A protein surface that mixes acidic and basic side chains with small nonpolar patches poses an awkward problem: a binder must repay the cost of stripping water from the charged groups while fitting closely against what lies between them. The site considered here, on a bacterial polysialic acid O-acetyltransferase, was such a surface, and the binder was an antibody Fv. All structures were computed, and every statement about binding is a prediction drawn from a modeled interface, with nothing measured.

Target sequence, possibly a single domain of the enzyme: MEVVILNNLIKDAKYLDIKSAPVVIEDHVWIGFNVAILKRVTIGKVAIIGAGSVVTQDVEPFTVVAGNPAKIIKRL

Starting antibody: VH: QVQLQESGPGLVKPSQTLSLTCSFSGFLFIFLPIKLGWIRQPSGKGLEWLAYINPDDDTSYNPSLKSRLTISKDTSKNQVSLKITSVTAADTAVYFCARAYFNNFDYWGQGTLVTVSS VL: DIQMTQSTSSLSASVGDRVTITCRASQRIENVLAWYQQKPGKAVKLLIYYASYLQSGVPSRFSGSGSGTDYTLTISSLQQEDFATYFCQQHHSSPITFGQGTKLEIK

HC and LC mark residues of the antibody's heavy and light chains, and residues without either prefix belong to the target. Numbering runs sequentially along each chain and follows no antibody scheme. Each step was made on the baseline, the best design up to that point. The first baseline was the starting antibody, which could not be placed on the target with confidence.

Step 1 combined HC Phe102Ser with LC Tyr50Thr, and the variant seemed, by prediction, to bind less strongly than the baseline. Aromatic rings in CDR-H3 and CDR-L2 gave way to small hydroxyl-bearing side chains. Neither design had a reliable pose, so contacts could not explain the decline.

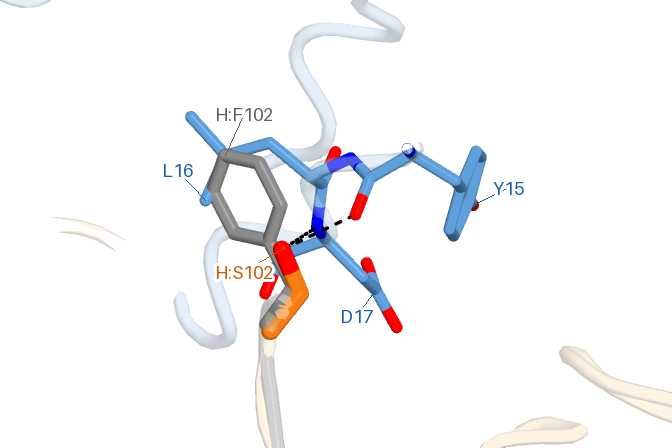
HC Phe102Ser near target Tyr15, Leu16 and Asp17, with the old binder laid onto the new pose, the old side chain in gray, the new one in orange and target residues in blue. In every panel, a dashed line is a polar contact in that particular model; the text counts only contacts that most of the models share.

When step 2 made LC Tyr49Arg in the framework and LC Tyr53Gly in CDR-L2, predicted binding went down. Aromatic surface was again removed, but the placement remained too uncertain to say why that mattered. The starting antibody was kept.

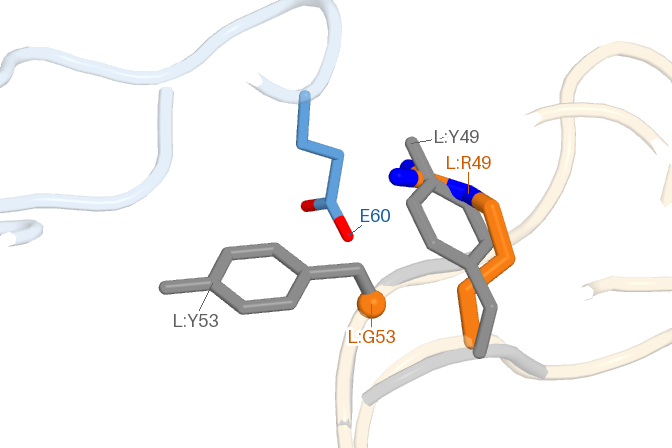
LC Tyr49Arg and LC Tyr53Gly near target Glu60, with the old binder laid onto the new pose.

Upon HC Phe31Val and HC Leu32Arg in step 3, the complex was predicted to form far more readily. With these CDR-H1 substitutions a credible pose emerged. HC Val31 rested against Val24, while HC Arg32 formed a salt bridge with Asp58, lay along Arg40 and hydrogen-bonded to its backbone. These polar interactions, unavailable to a leucine side chain, plausibly outweighed the cost of bringing two positive charges together. The step did not separate the two substitutions, and both entered the baseline.

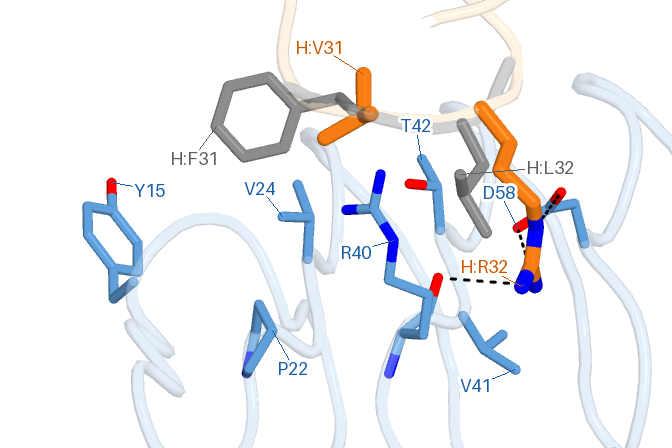
HC Phe31Val and HC Leu32Arg among target residues including Val24, Arg40 and Asp58.

In step 4, the expected effect of HC Phe102Ser alone was much weaker binding. In the baseline, this CDR-H3 ring lay across Thr42, Gly44, Asp58, Val59, Glu60 and Pro61, whereas the serine variant could no longer be placed reliably. The ring probably served as an anchor, covering a patch too broad for serine.

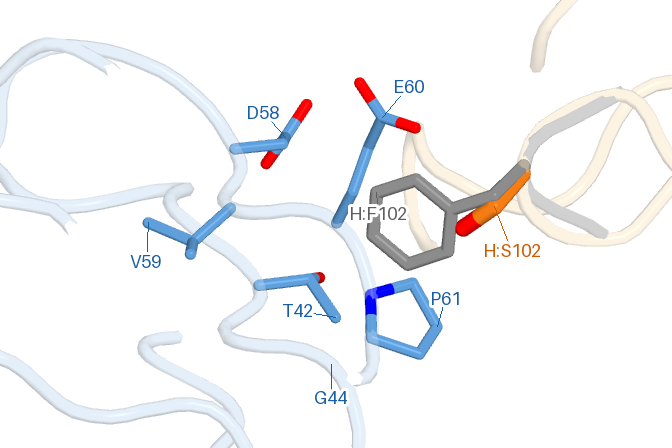
HC Phe102Ser with target Thr42, Gly44 and Asp58 through Pro61, the variant laid onto the earlier design's pose.

Step 5 paired HC Arg32Ser with LC Val32Leu, and the modeled variant appeared to bind less strongly than the baseline. HC Ser32 hydrogen-bonded to Asp58 but gave up the salt bridge and the contacts with Arg40. In CDR-L1, leucine leaned on Arg75 as valine had, while elsewhere LC Tyr50 lost its hydrogen bond to Glu60. Either substitution might have contributed.

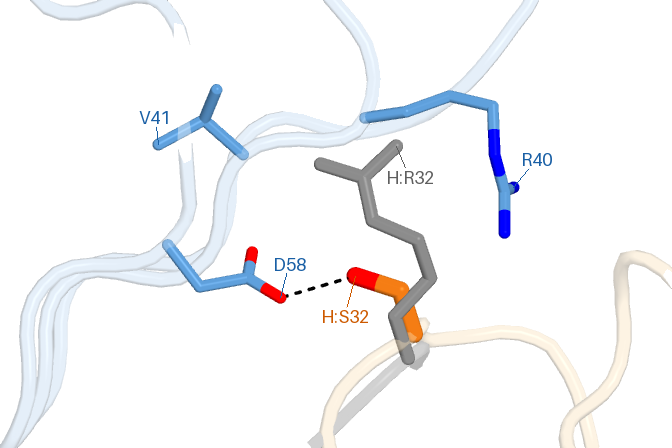
HC Arg32Ser in the double variant, beside target Arg40, Val41 and Asp58.

When step 6 made HC Arg32Ser by itself, computed binding fell. Serine again offered only a hydrogen bond to Asp58. This substitution was thus enough to cause a loss, suggesting that the position benefited from arginine's charge and its reach to the Arg40 backbone. The arginine stayed.

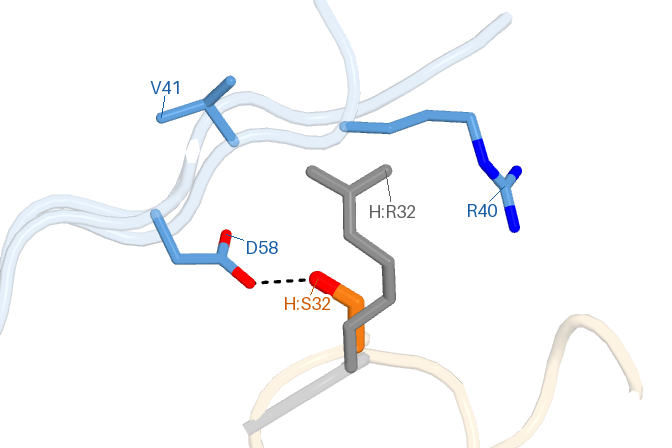
HC Arg32Ser alone, beside target Arg40, Val41 and Asp58.

Upon HC Tyr101Asn and HC Phe102Met in step 7, the complex was predicted to form far less readily. HC Tyr101 had hydrogen-bonded to Glu26, next to the broadly packed HC Phe102, and the variant had no dependable pose. Flexible methionine may have been a poor stand-in for a flat ring, in keeping with step 4, although the asparagine could have shared the blame.

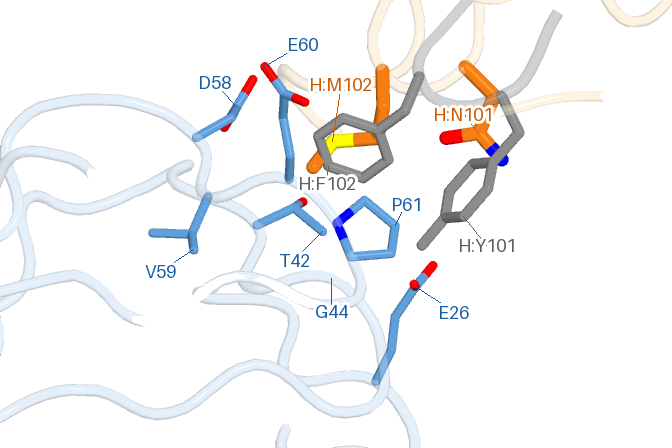
HC Tyr101Asn and HC Phe102Met with target Glu26, Thr42, Gly44 and Asp58 through Pro61.

In step 8, the expected effect of HC Tyr101Lys was stronger binding. The hydrogen bond from this CDR-H3 position to Glu26 became a salt bridge, and pairing the carboxylate with a full positive charge was the likeliest source of the gain. Elsewhere, the backbone of LC Glu30 acquired a hydrogen bond to Arg75, and HC Phe102 lost touch with Asp58. The lysine was carried forward.

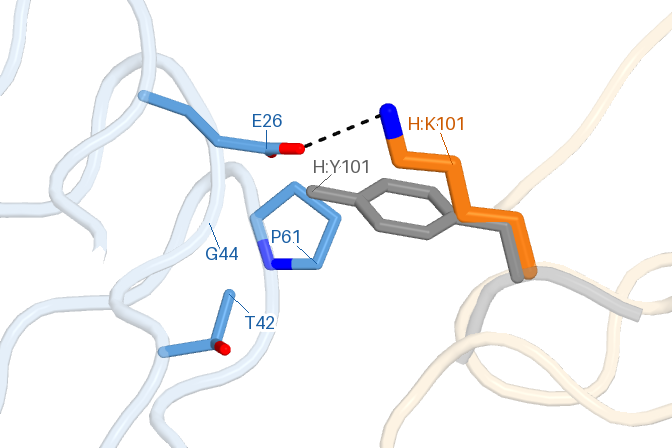
HC Tyr101Lys with target Glu26, Thr42, Gly44 and Pro61.

The LC Tyr50Asn variant of step 9 seemed, as modeled, to bind less strongly than the baseline. The CDR-L2 tyrosine had hydrogen-bonded to Glu60 and lain against Glu60 and Pro61, whereas asparagine only grazed Pro61. Although also a hydrogen-bond donor, it was apparently too short to reach the carboxylate.

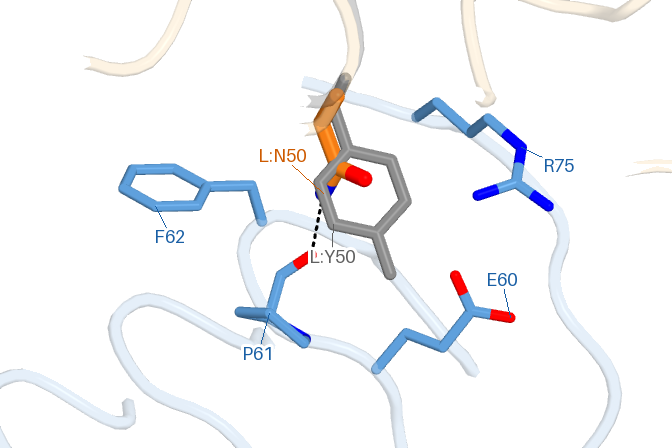
LC Tyr50Asn with target Glu60, Pro61, Phe62 and Arg75.

When step 10 introduced LC Tyr53Asp, predicted binding dropped sharply. Aspartate still touched Phe62 but lost the tyrosine's hydrogen bond to the Leu76 backbone. Nearby, LC Tyr50 took over from LC Tyr49 against Phe62, and LC Glu30 traded its backbone hydrogen bond to Arg75 for a salt bridge. The missing bond to Leu76 and the cost of holding a carboxylate against a nonpolar ring probably outweighed the new contacts.

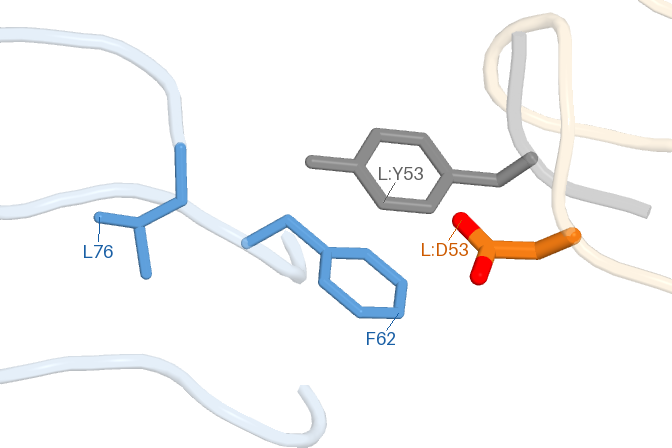
LC Tyr53Asp beside target Phe62 and Leu76.

Upon HC Asp56Ser and LC Tyr53Phe in step 11, the complex was computed to form far less readily. In CDR-H2, the aspartate's salt bridge with Arg40 disappeared, and serine found no lasting partner. LC Phe53 remained against Phe62 but lacked the hydroxyl that had bonded to Leu76. Backbone hydrogen bonds from HC Ile30 to Arg40 and from LC Glu30 to Arg75 were also lost, although the charges of HC Arg32 and Arg40 no longer lay close. Each substitution removed a polar interaction, and their shares could not be separated.

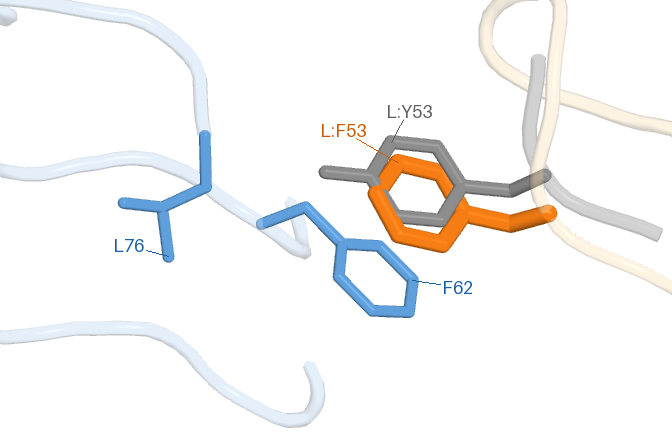
LC Tyr53Phe beside target Phe62 and Leu76.

In step 12, the expected effect of HC Pro33Ala was much weaker binding. The CDR-H1 proline had fitted against Thr42 and Asp58, but alanine reached only Thr42. HC Arg32 also ceased to pack against Asp58, and LC Glu30 lost its backbone hydrogen bond to Arg75. So large an effect from a small change suggested that proline helped hold the loop in shape.

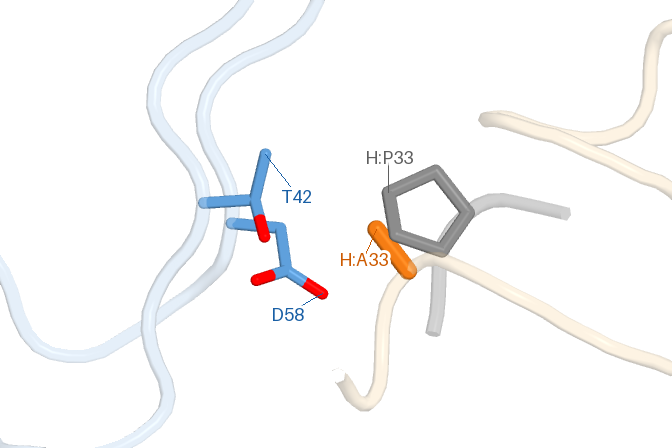
HC Pro33Ala beside target Thr42 and Asp58.

Step 13 combined HC Ile30Thr with HC Pro55Ala, and the variant appeared, by prediction, to bind more strongly than the baseline. In CDR-H1, threonine kept isoleucine's backbone hydrogen bond to Arg40, and in CDR-H2, alanine brushed Arg40 as lightly as proline had. The contacts therefore neither explained the gain nor assigned it to one substitution. Both were carried forward.

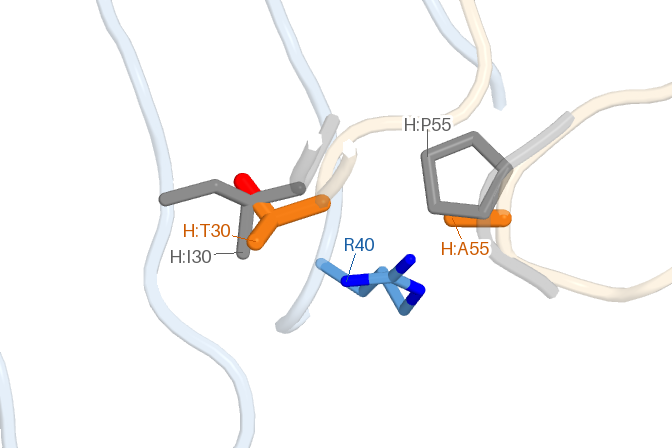
HC Ile30Thr and HC Pro55Ala around target Arg40.

When step 14 made LC Tyr50Phe, modeled binding went down. The ring lay against Glu60 and Pro61, but the hydrogen bond to Glu60 vanished with the hydroxyl. Together with step 9, this suggested that the position was best served by a donor held out on a long aromatic side chain.

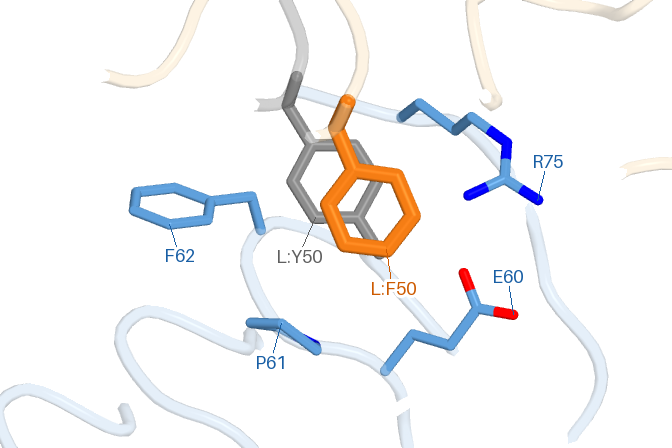
LC Tyr50Phe with target Glu60, Pro61, Phe62 and Arg75.

Upon HC Phe105Leu and LC Tyr53Arg in step 15, the complex was predicted to form about as readily as before. HC position 105, in CDR-H3, made no persistent target contact with either side chain. LC Arg53 reproduced both the tyrosine's packing against Phe62 and its hydrogen bond to the Leu76 backbone. Aspartate and phenylalanine had lost that bond, so keeping it may explain why arginine was tolerated. The baseline was left unchanged.

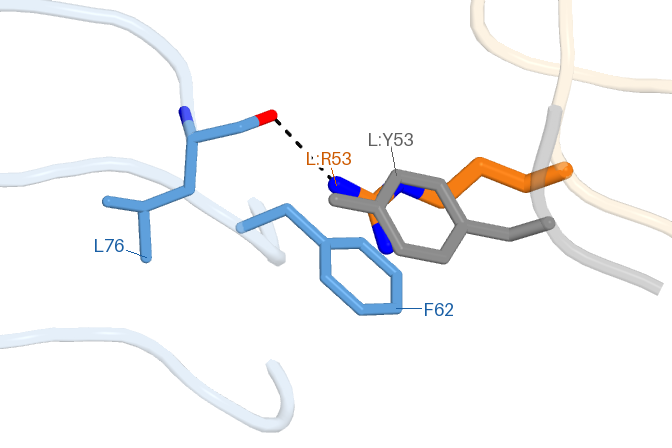
LC Tyr53Arg beside target Phe62 and Leu76.

The best design was that of step 13, carrying HC Ile30Thr, HC Phe31Val, HC Leu32Arg, HC Pro55Ala and HC Tyr101Lys with an unaltered light chain. It was predicted to bind far better than the starting antibody, although confidence in its modeled interface was only moderate.

Final antibody: VH: QVQLQESGPGLVKPSQTLSLTCSFSGFLFTVRPIKLGWIRQPSGKGLEWLAYINADDDTSYNPSLKSRLTISKDTSKNQVSLKITSVTAADTAVYFCARAKFNNFDYWGQGTLVTVSS VL: DIQMTQSTSSLSASVGDRVTITCRASQRIENVLAWYQQKPGKAVKLLIYYASYLQSGVPSRFSGSGSGTDYTLTISSLQQEDFATYFCQQHHSSPITFGQGTKLEIK

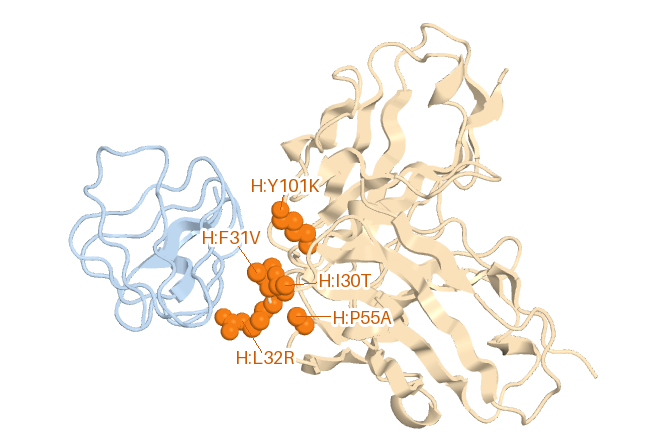
The whole final complex, with the target in pale blue, the antibody in pale orange and side chains that differ from the start as orange spheres.

Overall, the predictions favored an aromatic anchor surrounded by matched charges. HC Phe102 covered the patch formed by Thr42, Gly44 and Val59 through Pro61. Long cationic side chains suited HC position 32, facing Asp58, and HC position 101, facing Glu26. Arg40 was met by the acidic HC Asp56, changed only as part of a pair, and by the backbone of HC Thr30, while the rigid HC Pro33 fitted against Thr42 and Asp58.

On the light chain, the predictions favored large side chains that could both pack and hydrogen-bond: tyrosine at LC position 50 for Glu60 and Pro61, and tyrosine or possibly arginine at LC position 53 for Phe62 and the Leu76 backbone. LC Tyr49 and LC Val32 added packing against Phe62 and Arg75, respectively. The models argued against shrinking the anchor, neutralizing the salt-bridge partners, replacing HC Pro33 with alanine, removing the CDR-L2 hydrogen bonds or setting a carboxylate against Phe62.